# Side-chain choices in a minibinder for a Sulfolobaceae DNA-binding protein

The surface this binder covers is mostly one face of a helix, where a methionine and an isoleucine lie exposed among charged side chains. It belongs to the target, a DNA-binding protein from Sulfolobaceae. The binder is a helical miniprotein of 74 residues.

Target sequence: MWREIPLHYIILEILKKRNAPITDEDLYNEVKKSVNYEISFSDFLKALMKLEIRGFITVTLIRENVRMINYIGEKE

Starting binder sequence: SLRRLRREAISWARTFDKALEVVGRNNPGWSRRQIVALAMEYLRAIMAQLGNTPGEIAILFRLLRENFERAERQ

At the start, the binder's first helix lays Lys18, Ala19, Val22 and Asn26 across the patch formed by target Met49 and Ile53, while its Arg25 pairs with target Glu52. The second helix brings Tyr42, Ala45, Ile46 and Leu50 against the stretch from target Met49 to Arg54, and its Gln49 reaches target His8. Every verdict on binding comes from a prediction, and the structures too are computed rather than measured. Each mutant is made from the current lead, the best design so far, and compared with it.

Mutant 1. Binding with glutamine 49 changed to tyrosine is predicted to worsen. The glutamine, on the second helix, rests against target His8 and hydrogen bonds to it, whereas the mutant cannot be placed reliably on the target. A bulky ring may fit poorly where a slim polar group sat. Gln49 stays.

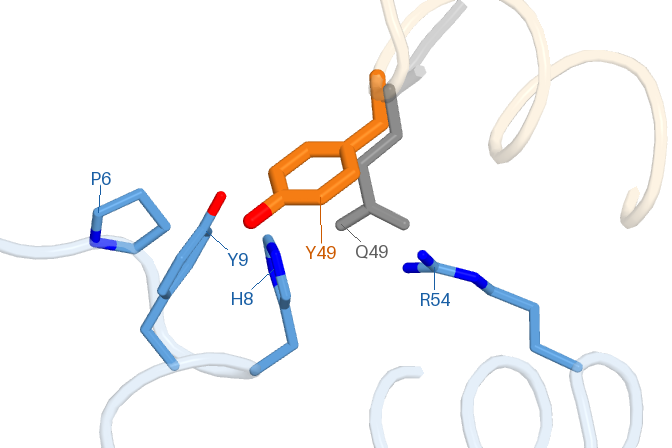
Glutamine 49 to tyrosine, overlaid on the earlier pose near target His8, Tyr9 and Arg54, with the old side chain gray, the new one orange and target residues blue. Throughout, dashed lines are the polar contacts of just the one model drawn; a bond that most other predictions lack is treated as absent in the text.

Mutant 2. Isoleucine 46 to glutamine is evaluated for its effect on binding, and the computed call is unfavorable. This second-helix isoleucine lies against target Lys50, Ile53 and Arg54, and no dependable complex emerges with glutamine. Lysine and arginine have long hydrocarbon stems, so the site is probably too greasy to suit an amide.

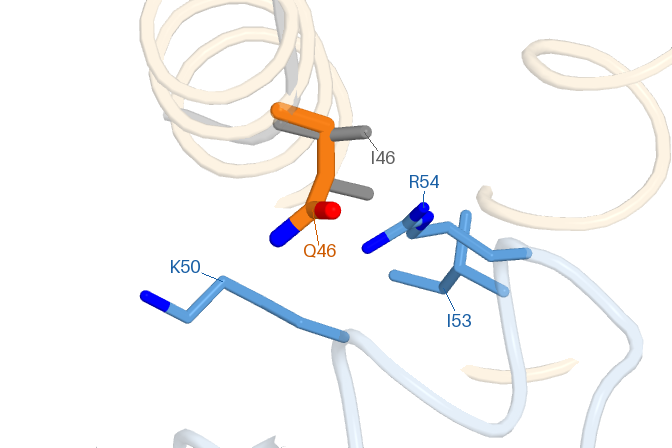
Isoleucine 46 to glutamine, overlaid on the earlier pose beside target Lys50, Ile53 and Arg54.

Mutant 3. The binder is changed by mutating valine 22 to leucine, and predicted binding suffers. From the first helix, valine nestles among target Met49, Glu52 and Ile53. Leucine leaves the binder's placement uncertain, and since it is also hydrophobic, size or shape is the likely problem.

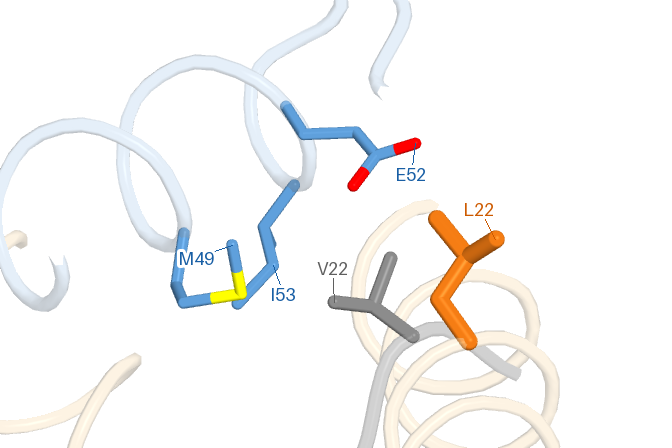
Valine 22 to leucine, overlaid on the earlier pose beside target Met49, Glu52 and Ile53.

Mutant 4. Modelled binding weakens with isoleucine 46 changed to leucine. The packing against target Lys50, Ile53 and Arg54 gives way to an unsettled arrangement. The two side chains are isomers, so the position of the branch appears to matter, at least in the starting design.

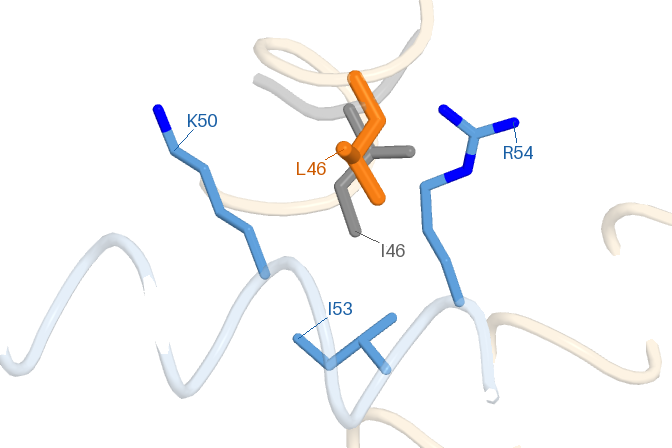
Isoleucine 46 to leucine, with target Lys50, Ile53 and Arg54.

Mutant 5. Valine 22 to methionine is assessed, and the prediction for binding is unfavorable. No trustworthy pose replaces valine's fit against target Met49, Glu52 and Ile53. Methionine is more flexible than leucine but also longer than valine, which again suggests limited room.

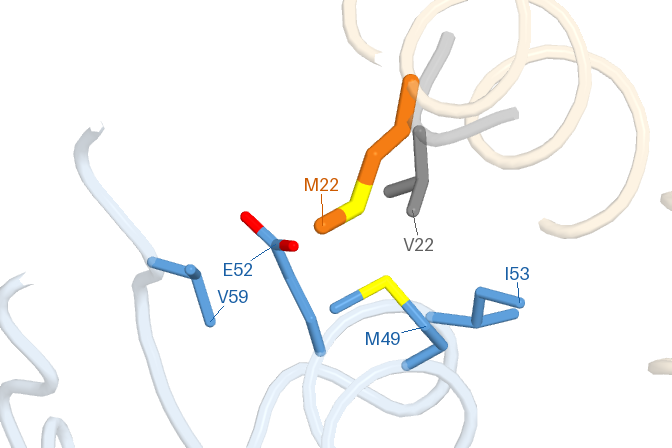
Valine 22 to methionine, overlaid on the earlier pose near target Met49, Glu52, Ile53 and Val59.

Mutant 6. The mutation is threonine 15 to isoleucine, and the expected result is impaired binding. This first-helix threonine only grazes target Ile53, yet the mutant has no well-defined docking position. So slight a contact does not explain the loss. The starting design remains the current lead.

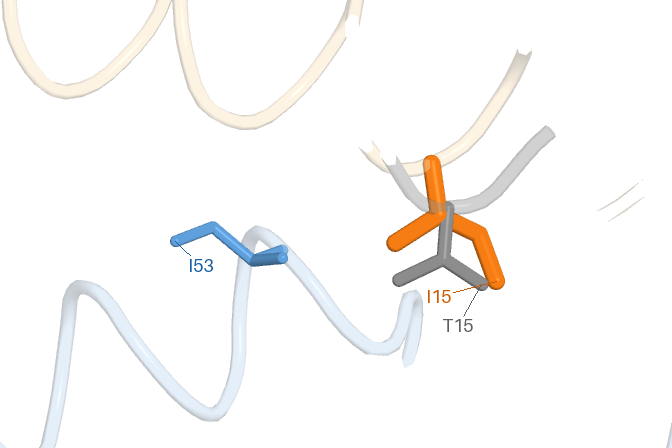
Threonine 15 to isoleucine, with target Ile53.

Mutant 7. Binding with asparagine 26 changed to phenylalanine is predicted to improve. Near the end of the first helix, asparagine touches only target Met49. The ring keeps that contact and adds target Leu48 and the strand residues Val59 and Arg67. Burying this wider, largely nonpolar surface apparently outweighs the packing lost along the second helix, where binder Ile46, Gln49 and Leu50 ease off target Lys50, His8 and Arg54, respectively. Phe26 is carried forward.

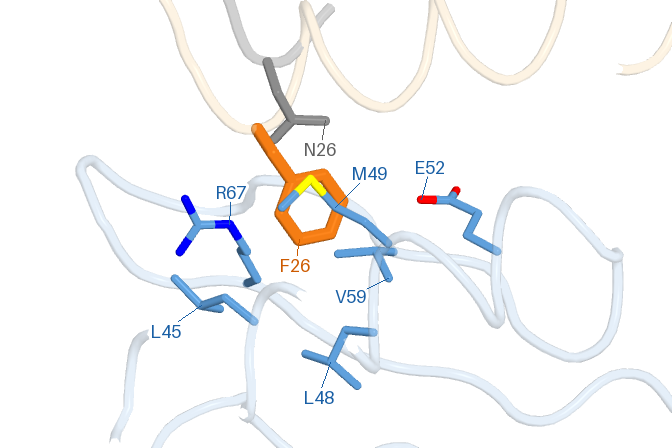
Asparagine 26 to phenylalanine, with target Leu48, Met49, Val59 and Arg67.

Mutant 8. Tyrosine 42 to leucine is evaluated, and the computed effect on binding is strongly favorable. In the current lead this second-helix tyrosine meets target Lys46, Met49, Lys50 and Ile53, and leucine meets the same residues. The gains appear elsewhere: binder Phe26 makes a backbone hydrogen bond to target Arg67, binder Leu38 settles on target Met49, and binder Glu41 forms a salt bridge with target Lys46. The smaller side chain may let the whole binder seat more closely. Leu42 joins the current lead.

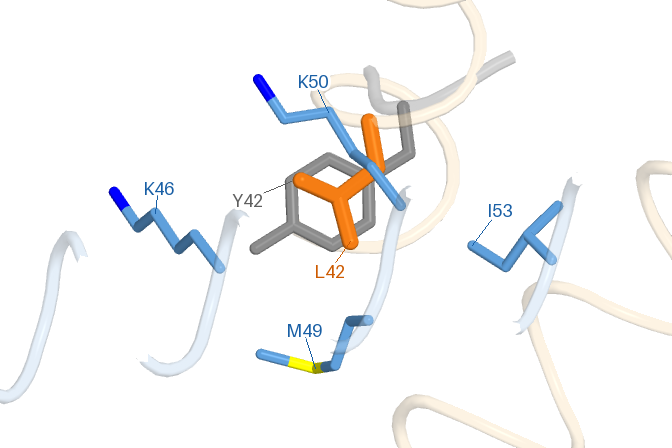
Tyrosine 42 to leucine, with target Lys46, Met49, Lys50 and Ile53.

Mutant 9. The binder is changed by mutating glutamine 49 to aspartate, with no net effect on predicted binding. Glutamine here hydrogen bonds to target His8 and Arg54. Aspartate instead leans on His8 and pairs with target Lys50, while binder Ala45 and Leu50 gain contact with target Lys50 and Arg54, respectively. It looks like an even trade, and Gln49 is retained.

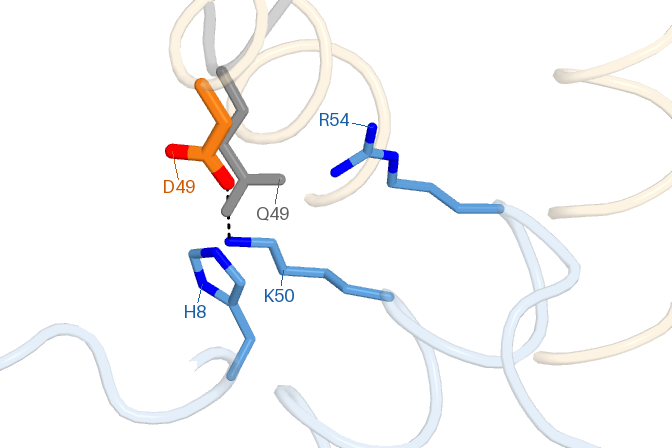
Glutamine 49 to aspartate, with target His8, Lys50 and Arg54.

Mutant 10. Binding with glutamate 41 changed to lysine is expected to hold. On the second helix, a salt bridge to target Lys46 becomes a pair of neighboring positive charges. Tolerance of a full charge reversal suggests that the bridge contributes little, perhaps because water screens it. The current lead keeps Glu41.

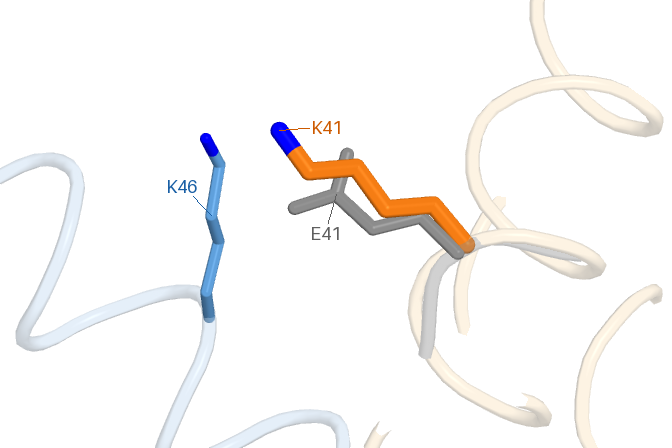
Glutamate 41 to lysine, with target Lys46.

Mutant 11. Phenylalanine 26 to aspartate is assessed, and the modelled effect on binding is severely unfavorable. In the current lead the ring covers target Leu45, Leu48, Met49, Val59 and Arg67, but with aspartate no convincing complex is found. A short carboxylate cannot cover that surface and is probably costly to strip of water there, even with an arginine nearby.

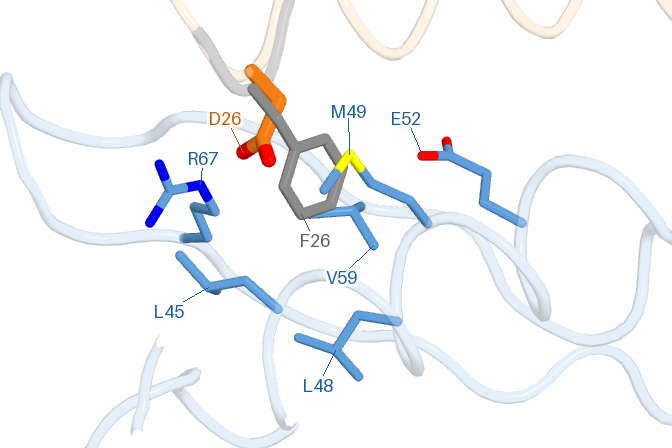
Phenylalanine 26 to aspartate, overlaid on the earlier pose near target Leu45, Leu48, Met49, Val59 and Arg67.

Mutant 12. The mutation is glutamate 66 to proline, and what follows is a predicted enhancement of binding. Neither residue keeps lasting contact with the target from this third-helix position, so the contacts offer no explanation. Proline usually disrupts helices, which makes this a poor basis for a general rule. Pro66 is carried forward.

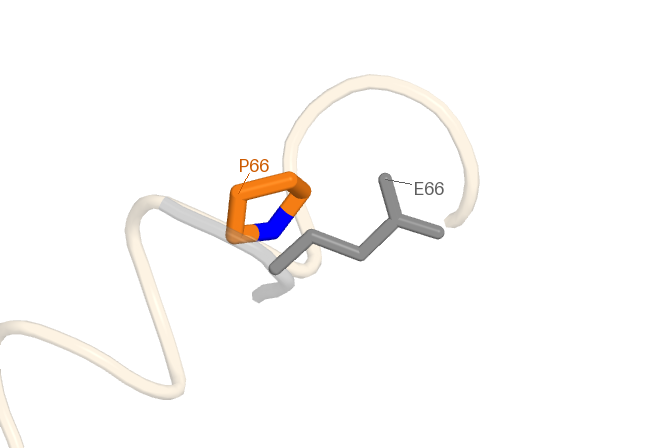
Glutamate 66 to proline, with no target residue near enough to draw.

Mutant 13. Computed binding holds with asparagine 27 changed to tyrosine. From the loop after the first helix, asparagine only brushes target Met49, while tyrosine rests against it. Several binder residues already cover that methionine, so another may add little. Asn27 stays.

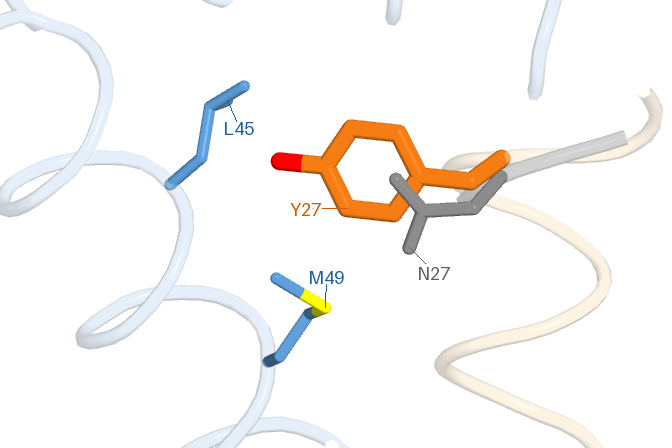
Asparagine 27 to tyrosine, with target Leu45 and Met49.

Mutant 14. Lysine 18 to arginine is evaluated, and the call on predicted binding is neutral. Both lie against target Ile53 from the first helix, and arginine adds hydrogen bonds to the backbone of target Glu52 and Ile53. Such bonds replace ones to water, which may cancel their benefit. The mutation is not kept.

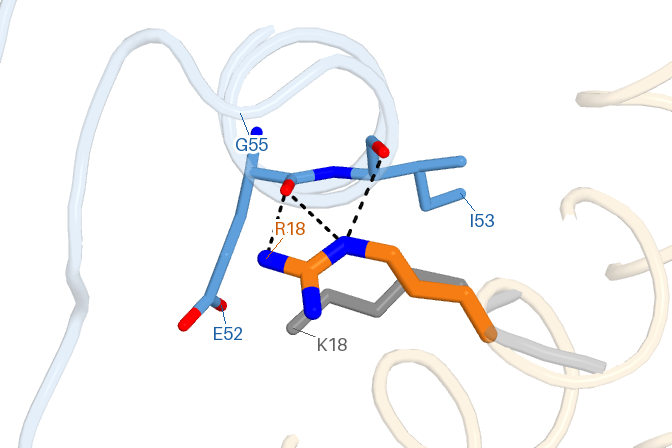
Lysine 18 to arginine, with target Glu52, Ile53 and Gly55.

Mutant 15. The binder is changed by mutating leucine 50 to glutamate, and modelled binding is much the same. Leucine's packing against target Arg54 is exchanged for a salt bridge. Arginine offers both a nonpolar stem and a charged tip, and either seems to serve this second-helix position. Leu50 remains.

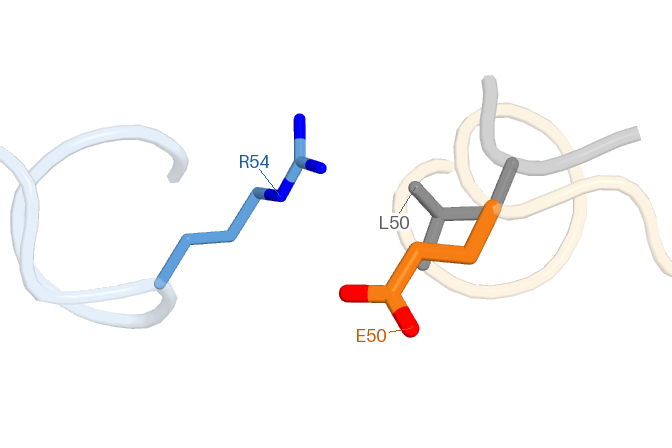
Leucine 50 to glutamate, with target Arg54.

Mutant 16. Binding with lysine 18 changed to valine is predicted to hold. Valine preserves the contact with target Ile53 despite being short and uncharged. Together with the arginine mutant, this suggests that length and charge matter little here. The current lead is unchanged.

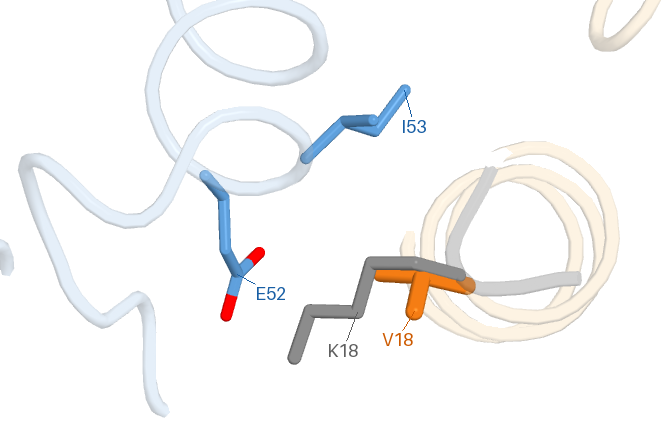
Lysine 18 to valine, with target Glu52 and Ile53.

Mutant 17. Valine 22 to tryptophan is assessed, and the prediction for binding is sharply unfavorable. Valine fits against target Met49, Glu52 and Ile53, whereas the tryptophan mutant has no reliable bound position. Leucine, methionine and tryptophan are all larger than valine and all fare worse, consistent with a tight space between the helices.

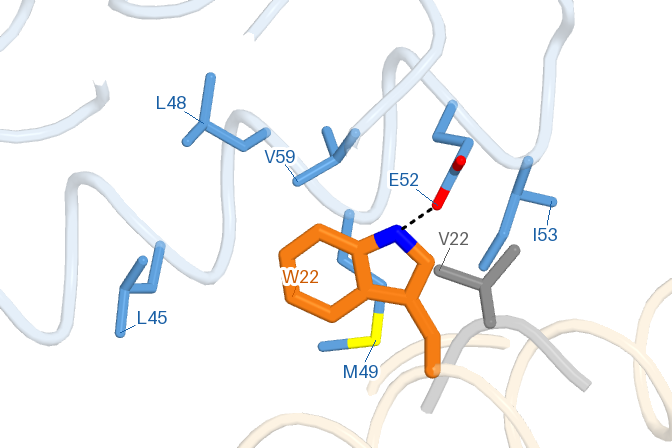
Valine 22 to tryptophan, with target Leu48, Met49, Glu52, Ile53 and Val59.

Mutant 18. The mutation is isoleucine 46 to leucine, now alongside Phe26, Leu42 and Pro66, and it has no net effect on computed binding. Leucine keeps isoleucine's contacts with target Lys50, Ile53 and Arg54. The same mutation is harmful in the starting design, so a better-anchored interface may absorb a small change of shape. Ile46 is retained.

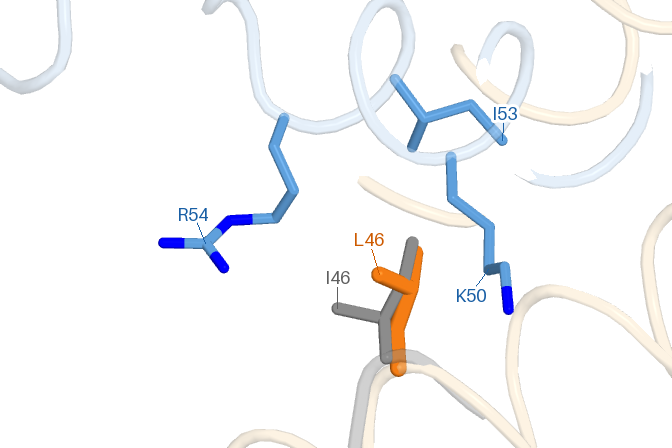
Isoleucine 46 to leucine, with target Lys50, Ile53 and Arg54.

Mutant 19. Binding with isoleucine 46 changed to phenylalanine is expected to worsen. The ring still meets target Lys50, Ile53 and Arg54, but binder Leu42 loses touch with target Met49 and Ile53, and binder Gln49 loses its hydrogen bond to target His8. The extra bulk plausibly props the second helix away from the target.

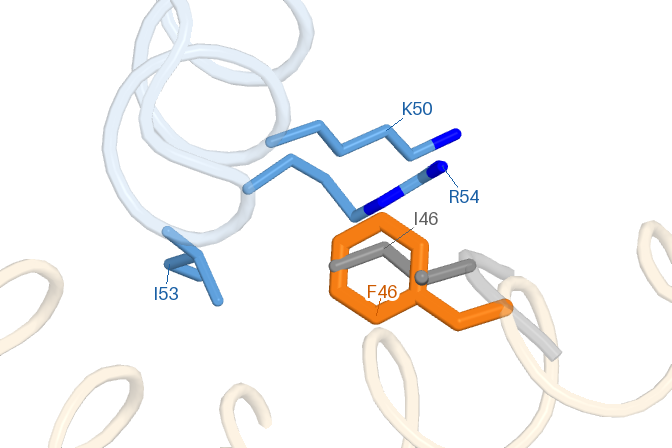
Isoleucine 46 to phenylalanine, with target Lys50, Ile53 and Arg54.

The best design of the series is mutant 12, which combines asparagine 26 to phenylalanine, tyrosine 42 to leucine and glutamate 66 to proline. It is predicted to bind far better than the start, and its interface is modelled with confidence.

Final binder sequence: SLRRLRREAISWARTFDKALEVVGRFNPGWSRRQIVALAMELLRAIMAQLGNTPGEIAILFRLLRPNFERAERQ

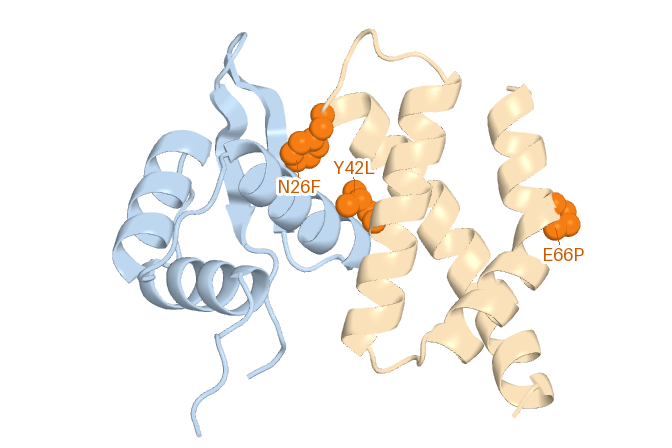
The whole final complex, with the target pale blue, the binder pale orange and the side chains that differ from the start as orange spheres.

Against this target, the predictions favor closely fitted hydrophobic side chains around target Met49 and Ile53, supplied mainly by binder positions 22, 26, 42 and 46. Position 22 does best with a small valine, and position 26 with a phenylalanine that reaches target Leu48, Val59 and Arg67. Position 42 prefers leucine to tyrosine. Position 46 suits isoleucine, with leucine tolerated in the improved design. Proline at 66 is also favored, for no reason visible in the contacts.

Binder positions 18, 27, 41, 49 and 50 accept some variation, but new hydrogen bonds, salt bridges or packing there bring no predicted gain. The choices to avoid are larger residues at 22, aspartate at 26, glutamine or phenylalanine at 46 and, judging from the starting design, tyrosine at 49 and isoleucine at 15.